# Reshaping a nanobody against a DUF2922 protein

The target is a DUF2922 domain-containing protein from Bacillales: MAKTLELNFMTETGKVSRLAIDNPKEPIDQAVVKQSMEQIIASNAFHSPNGNYTAVESARVIERNVTDYEIV

The starting nanobody, numbered sequentially along the chain rather than by an antibody scheme: QVKLQESGGGLVQPGESLTLSCAVSVRDYSINILGWYRQAPGKQREMVASILSNGLRVYLDSVKGRFTVSRDNTKNTVKLQMNSLKPEDTAIYYCNANLRKSYGYENYWGQGTQVTVSS

Here is the predicted structure of the unmutated complex.
Amino acid sequence: MAKTLELNFMTETGKVSRLAIDNPKEPIDQAVVKQSMEQIIASNAFHSPNGNYTAVESARVIERNVTDYEIV
Amino acid sequence: QVKLQESGGGLVQPGESLTLSCAVSVRDYSINILGWYRQAPGKQREMVASILSNGLRVYLDSVKGRFTVSRDNTKNTVKLQMNSLKPEDTAIYYCNANLRKSYGYENYWGQGTQVTVSS
Repeated sequence: MAKTLELNFMTETGKVSRLAIDNPKEPIDQAVVKQSMEQIIASNAFHSPNGNYTAVESARVIERNVTDYEIV
Repeated sequence: QVKLQESGGGLVQPGESLTLSCAVSVRDYSINILGWYRQAPGKQREMVASILSNGLRVYLDSVKGRFTVSRDNTKNTVKLQMNSLKPEDTAIYYCNANLRKSYGYENYWGQGTQVTVSS
């Protein structure tokens, strides 16, 4: 039902830092995702405990599906 | 020429909500990114939620689904709706504006507003 687009970045310490986009626009346009991640890096606005973001690492879509069972 | 003024912080109990607001004043209106950062005692400042110039909204993984960032272009404000607050959300929250300059980008910060979630 709800989808999350996870954006993973390399940081100055070499560790990976993650940002999320809730309910991403569909269909997912890989070129727009890449361009947005590059903008995030170039802006130098996004800081993490591991330092500034230095490179794109990966992106993934996670879809959470829930089936509720009534147990009375 | 760049002014950021936060409001809306306070003391709440776990599970409650707060709305932070930031009035953004820039002369040339060259905003690249608007967003919110937080800093808890003894920790480094971290990005919580931001709006990119293409309208994309990005969130720290630990707040996704609970926090919503929005922008009102008519009032030039950015808001952070914080739902289902947890003690770990306790921090000073800073409004951030990233401005495009001829030589690159510059970050501007407000004074911060305290958010405290009691345990």

All structures here are computed, so every effect on binding is a prediction, not a measurement.

## CDR2 and the target's I21 and S36

Is the nanobody likely to gain or lose affinity with L56->A? It is predicted to lose affinity. L56, in CDR2, rests against I21 on a target strand, and with alanine there the complex has no reliable pose. A lone methyl group is probably too short to keep that hydrophobic contact.

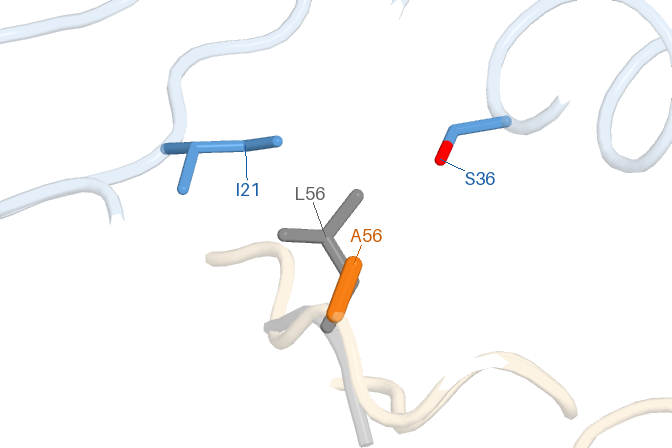
L56->A near the target's I21 and S36, with the old side chain in gray, the new one in orange and target residues in blue. The close-ups each come from a single predicted structure, whose polar contacts are dashed; some don't hold up in repeat predictions, and the text doesn't count them.

Is L56->R expected to increase affinity? No, a decrease is expected, and again the binding mode is uncertain. Arginine has plenty of reach, but it likely brings a charge to a surface that prefers nonpolar company.

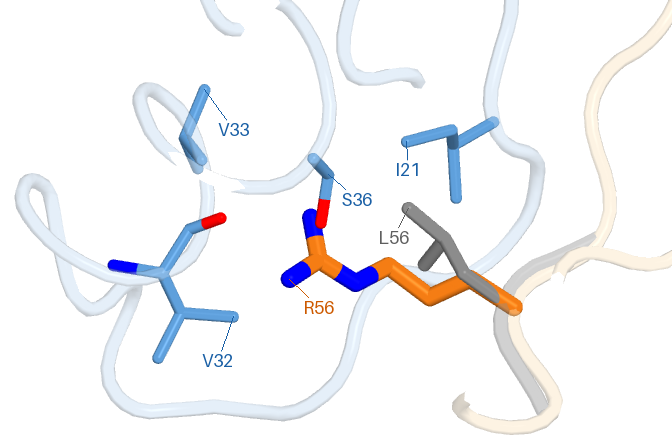
L56->R laid onto the earlier pose, near the target's I21, V32, V33 and S36.

Is binding impaired by Y29->F/R57->P? Yes, in the prediction, which yields no convincing complex. Y29 in CDR1 has no steady target contact, and R57 in CDR2 only grazes the target's A20 and I21. Proline may distort the CDR2 backbone, but the two effects cannot be separated.

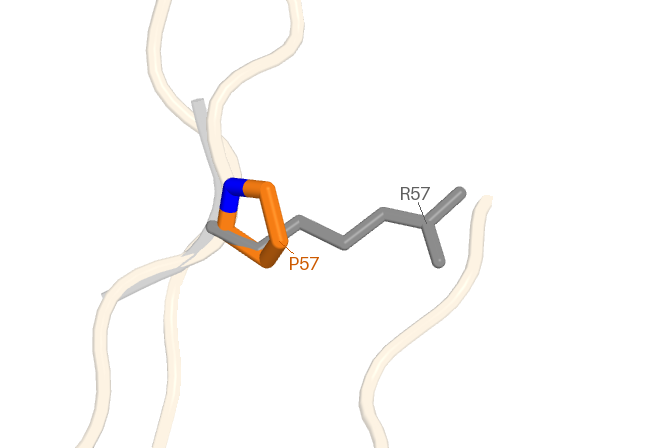
R57->P, with no target residue close enough to draw.

Which binds more strongly, L52->Y/S53->A or the working design? The working design is predicted to, and the variant has no dependable pose. In CDR2, L52 lies against the target's helical S36 and I40, while S53 hydrogen-bonds to its Q39. Tyrosine could crowd the helix and alanine cannot make that bond, so either might be responsible.

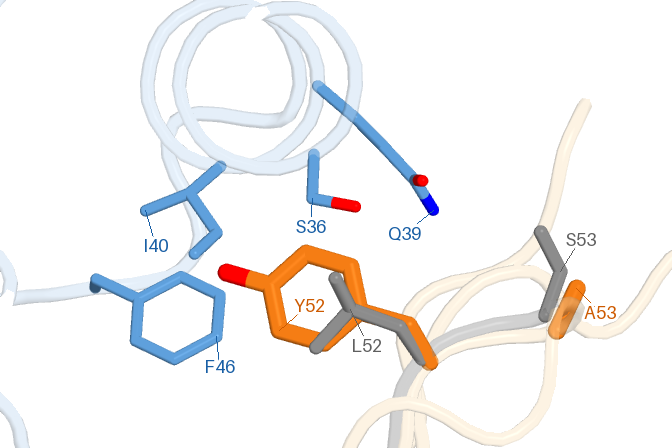
L52->Y/S53->A laid onto the earlier pose, near the target's S36, Q39, I40 and F46.

Does R57->I improve recognition of the target? No, predicted recognition is about the same, so the arginine stays. Isoleucine merely brushes the target's I21, much as arginine did. Nearby, the binder's Y59 loses a backbone hydrogen bond to the target's A20 while its K64 gains one. The charge at 57 appears dispensable.

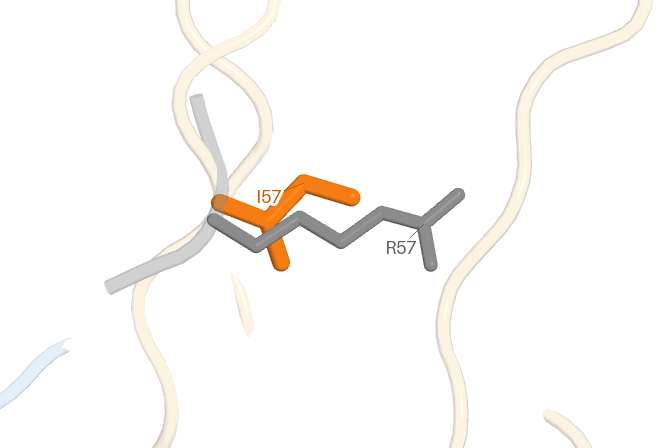
R57->I, with no target residue within drawing range.

## Along the target's helical face

If the binder carried N32->L, would it bind more strongly? No, it is predicted to weaken, with no clear pose. The binder's N32, in CDR1, hydrogen-bonds to the target's Q39. Leucine is similar in size but cannot make that bond, and its branched, nonpolar tip may sit poorly there.

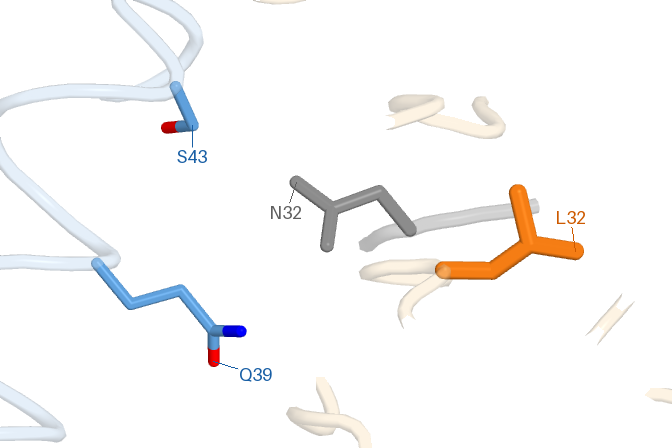
N32->L beside the target's Q39 and S43.

Is I33->W likely to gain or lose affinity? A loss is predicted. The binder's I33, also in CDR1, nestles against F46 in a target loop, and the tryptophan variant finds no settled placement. The large ring probably needs more room than this spot offers.

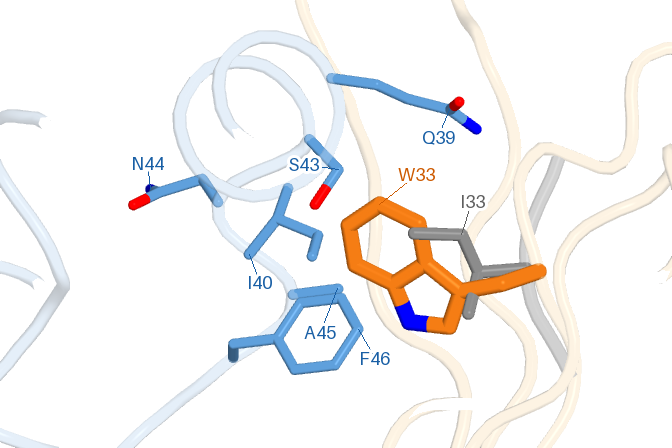
I33->W laid onto the earlier pose, near the target's Q39, I40, S43 and F46.

Is L56->W expected to raise affinity? Yes, an increase is expected, and this becomes the working design. Where leucine reached only I21, tryptophan touches the target's L5, I21, P24, K25, V32, V33 and S36, and hydrogen-bonds to the backbone of K25.

The indole ring seems to fill a largely hydrophobic pocket between strand, loop and helix, with its NH available to a backbone carbonyl. That would explain why neither small alanine nor charged arginine suits the site. The gain comes even though the binder's S53 loses its bond to the target's Q39.

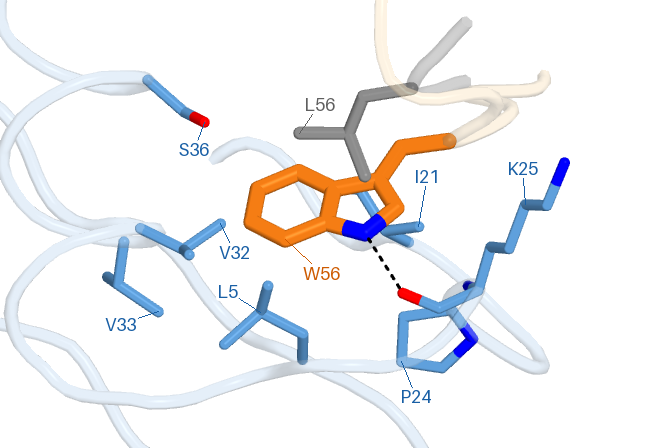
L56->W among the target's L5, I21, P24, K25, V32, V33 and S36.

Does N32->P/Y105->M impair binding? Not at all: predicted binding improves, and both substitutions are kept. The binder's N32, by now only skimming the target's Q39 and S43, becomes a proline that sits against Q39. In CDR3, methionine keeps the tyrosine's contacts with the target's A42 and S43 and adds Q39.

A compact ring and a flexible chain may fit the helix more closely, though neither can take the credit alone. Given the earlier leucine result, position 32 seems to depend on shape more than on simply being nonpolar.

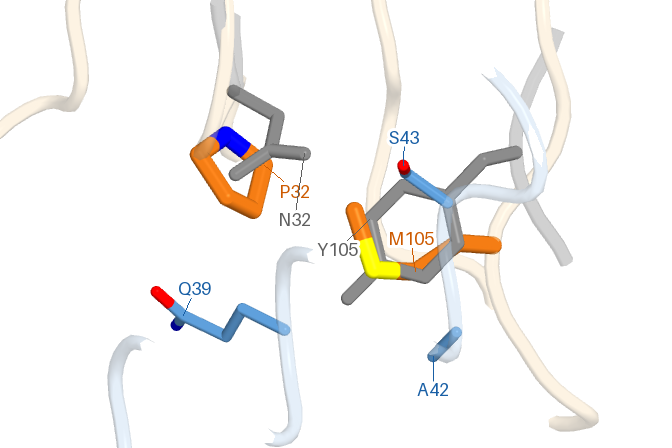
N32->P/Y105->M beside the target's Q39, A42 and S43.

Which binds more strongly, L52->Y/R100->Y or the working design? The working design, by a wide predicted margin. The binder's L52 leans on the target's S36, and R100 in CDR3 just reaches its Q39; with both changed, no credible pose remains. Tyrosine at 52 has now appeared in two weaker designs, which suggests crowding, but each time it had a partner substitution.

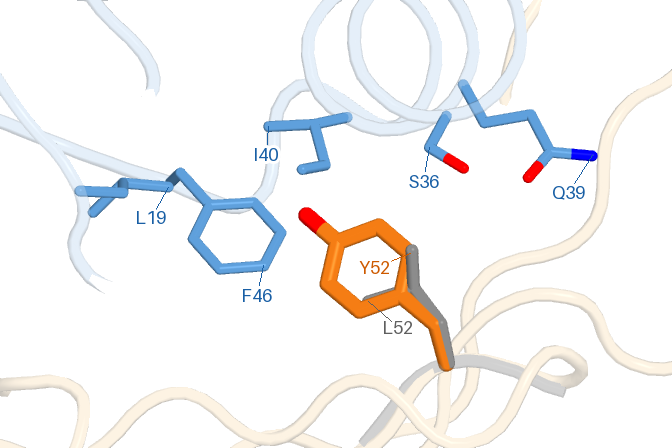
L52->Y laid onto the earlier pose, near the target's L19, S36, Q39, I40 and F46.

Does L52->G improve recognition? No, predicted recognition becomes far worse, and the pose is unresolved. Glycine removes the side chain that meets the target's S36 and may also loosen CDR2. Together with the tyrosine designs, this points to a need for a medium-sized hydrophobic residue.

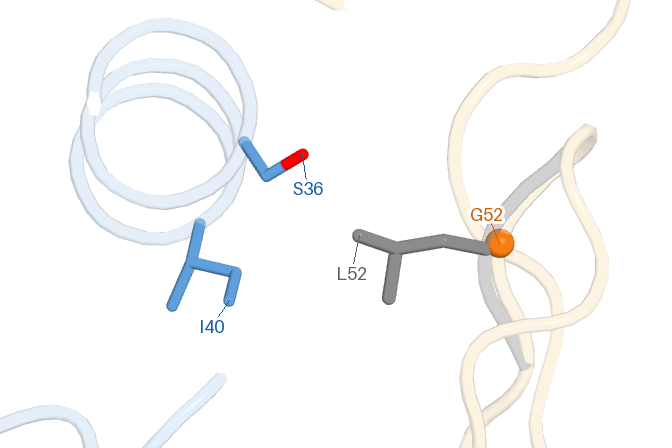
L52->G laid onto the earlier pose, near the target's S36 and I40.

## The edges of CDR2 and CDR3

Would R57->Y/N98->T strengthen binding? Yes, it is predicted to, and the pair joins the working design. Where arginine made only glancing contact, Y57 lies against the target's D22 and hydrogen-bonds to its backbone. In CDR3, T98 touches the target's S43 just as asparagine did. The visible change is at 57, but that does not establish which substitution helps.

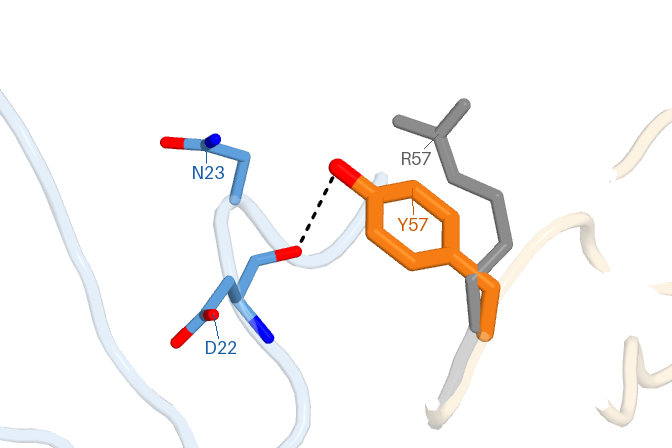
R57->Y near the target's D22 and N23.

Is Y57->N/N96->G likely to gain or lose affinity? The prediction is a loss. The shorter N57 gives up the hold on the target's D22, and glycine removes a faint CDR3 contact with its A45. The binder's Y37, S50 and L52 also lose contacts, while M47 and V58 gain some, so the whole interface may have shifted a little.

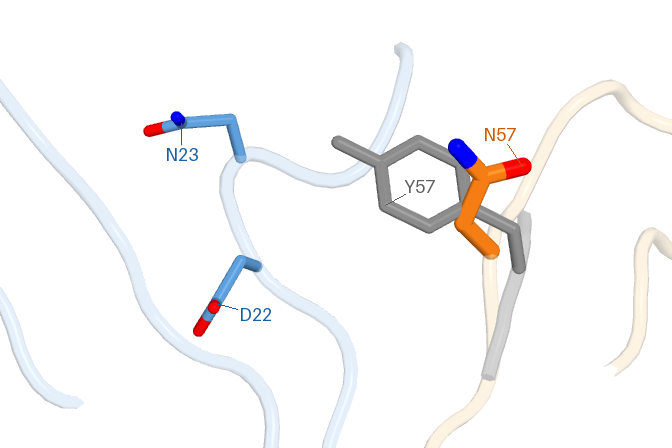
Y57->N near the target's D22 and N23.

Is R100->I expected to increase affinity? No, a decrease is expected. The binder's R100 only grazes the target's Q39, and isoleucine makes no steady contact. So small a difference does not really explain the result; arginine may matter for the shape of CDR3 or for its charge.

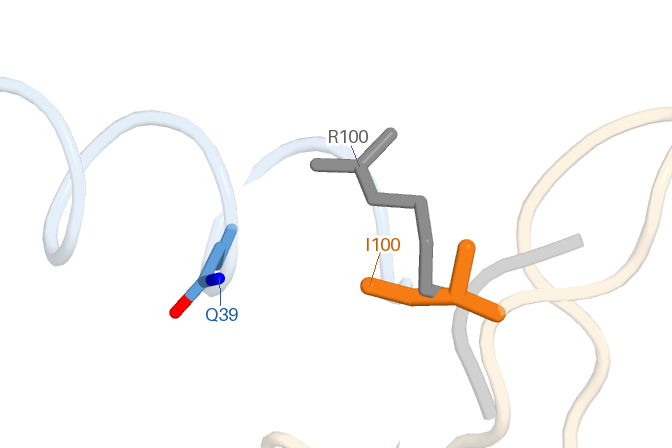
R100->I near the target's Q39.

Is binding impaired by Y59->I? No, it is predicted to improve, and I59 is carried forward. At this stage neither residue at this CDR2 position steadily touches the target. The neighboring V58 picks up the target's L19, while Y57 loses its contacts with D22. The benefit is presumably indirect, perhaps a reseating of CDR2, and those D22 contacts appear not to be essential.

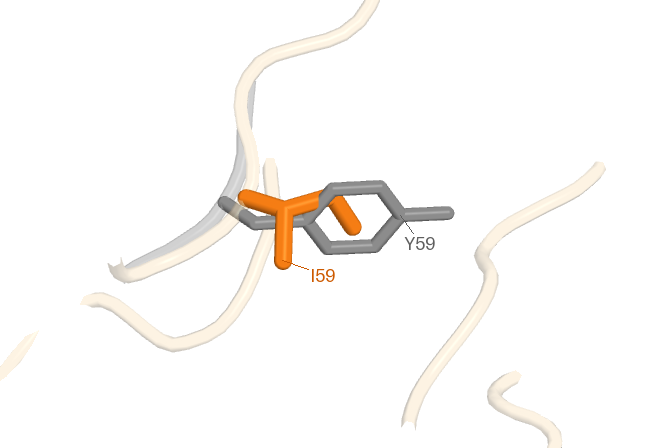
Y59->I, with no target residue near enough to show.

## The pocket at I21 and the surface around A45

Which binds more strongly, W56->L or the working design? The working design is predicted to be far stronger. Leucine again reaches only the target's I21, giving up the rest of the pocket, which now includes I28, and the bond to K25. New hydrogen bonds from the binder's N54 and Y57 do not compensate. This reversal shows how much the modeled interface relies on tryptophan.

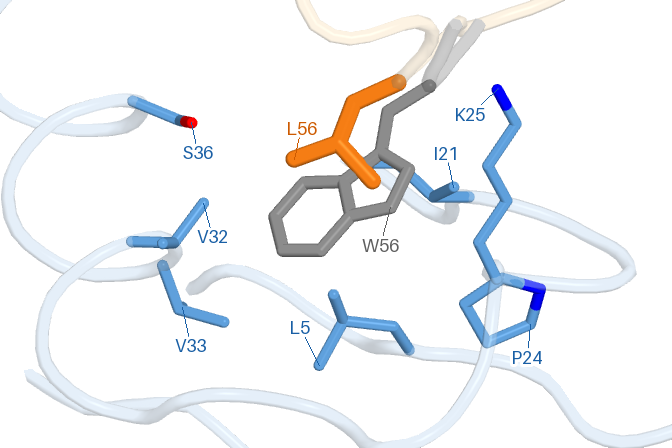
W56->L among the target's L5, I21, P24, K25, V32, V33 and S36.

Does N96->F improve recognition? No, predicted recognition is essentially unchanged, and N96 stays. Phenylalanine turns a faint touch on the target's A45 into real packing, and the binder's Y57 regains its bond to the D22 backbone. Added contacts evidently need not add up to a better design.

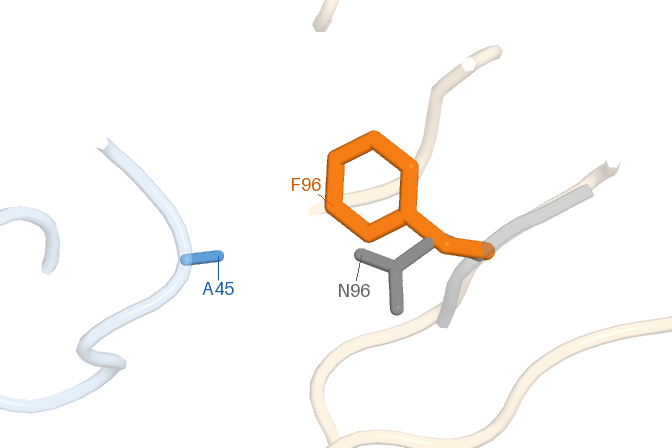
N96->F beside the target's A45.

If the binder carried I33->V/W56->I, would binding get stronger? No, it is predicted to weaken sharply, leaving no trustworthy pose. Valine shortens the side chain that meets the target's I40 and F46, and isoleucine can neither span the tryptophan's pocket nor bond to K25 through its side chain. The leucine reversal makes position 56 the likelier cause, though valine is never tested alone.

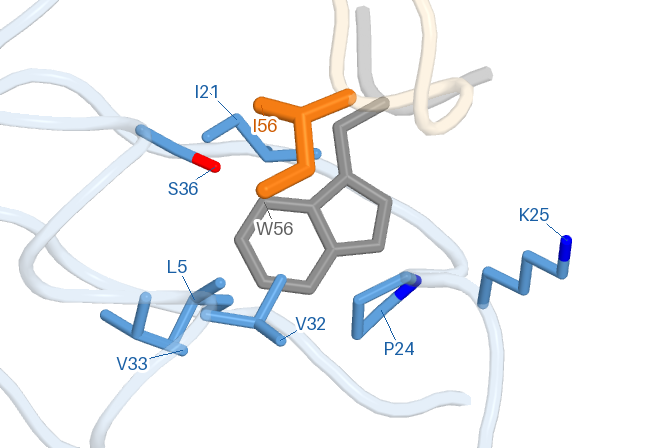
W56->I among the target's L5, I21, P24, K25, V32, V33 and S36.

Is M105->L likely to gain or lose affinity? Likely neither: predicted affinity holds, and methionine is retained. Leucine covers the same target residues, Q39, A42 and S43, so this spot seems to accept either medium-sized nonpolar side chain.

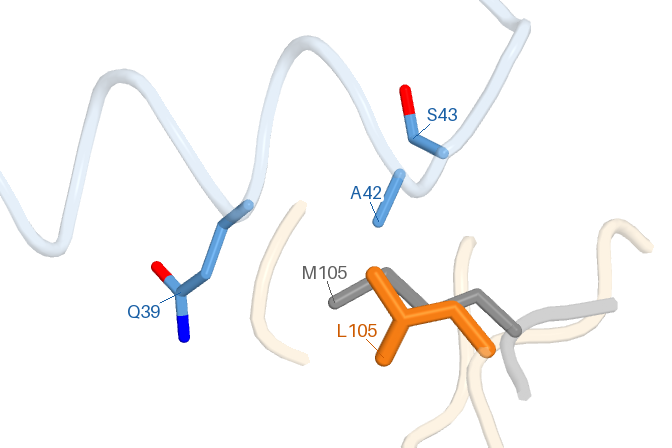
M105->L against the target's Q39, A42 and S43.

## What this target wants from a binder

The best design carries N32->P/L56->W/R57->Y/Y59->I/N98->T/Y105->M. It is predicted to bind far better than the starting nanobody, with a confidently modeled interface.

Its sequence is: QVKLQESGGGLVQPGESLTLSCAVSVRDYSIPILGWYRQAPGKQREMVASILSNGWYVILDSVKGRFTVSRDNTKNTVKLQMNSLKPEDTAIYYCNATLRKSYGMENYWGQGTQVTVSS

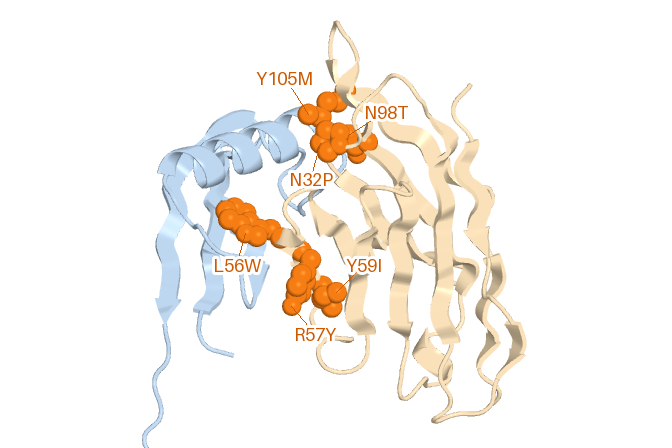
The final complex, with the target in pale blue, the binder in pale orange and side chains that differ from the start as orange spheres.

Above all, the predictions favor tryptophan at binder position 56, filling the pocket around the target's I21, P24, V32 and V33 and bonding to the K25 backbone. Smaller or charged residues fare worse there.

Along the helix, they favor moderate nonpolar side chains on the binder: leucine at 52, isoleucine at 33, and methionine or leucine at 105. Glycine at 52, tryptophan at 33 and leucine at 32 are disfavored, and tyrosine at 52 is suspect. The binder's P32 with M105, and Y57 with T98, are supported as pairs, while I59 and R100 are preferred despite little direct contact.

The final model also sets the binder's M47 and S50 against the target's F46, its V58 against L19, and its K64 in a salt bridge with D22. The binder's Y37 and N107 hydrogen-bond to the target's backbone. None of these positions is varied, so they are sensible to keep, although their individual worth is untested.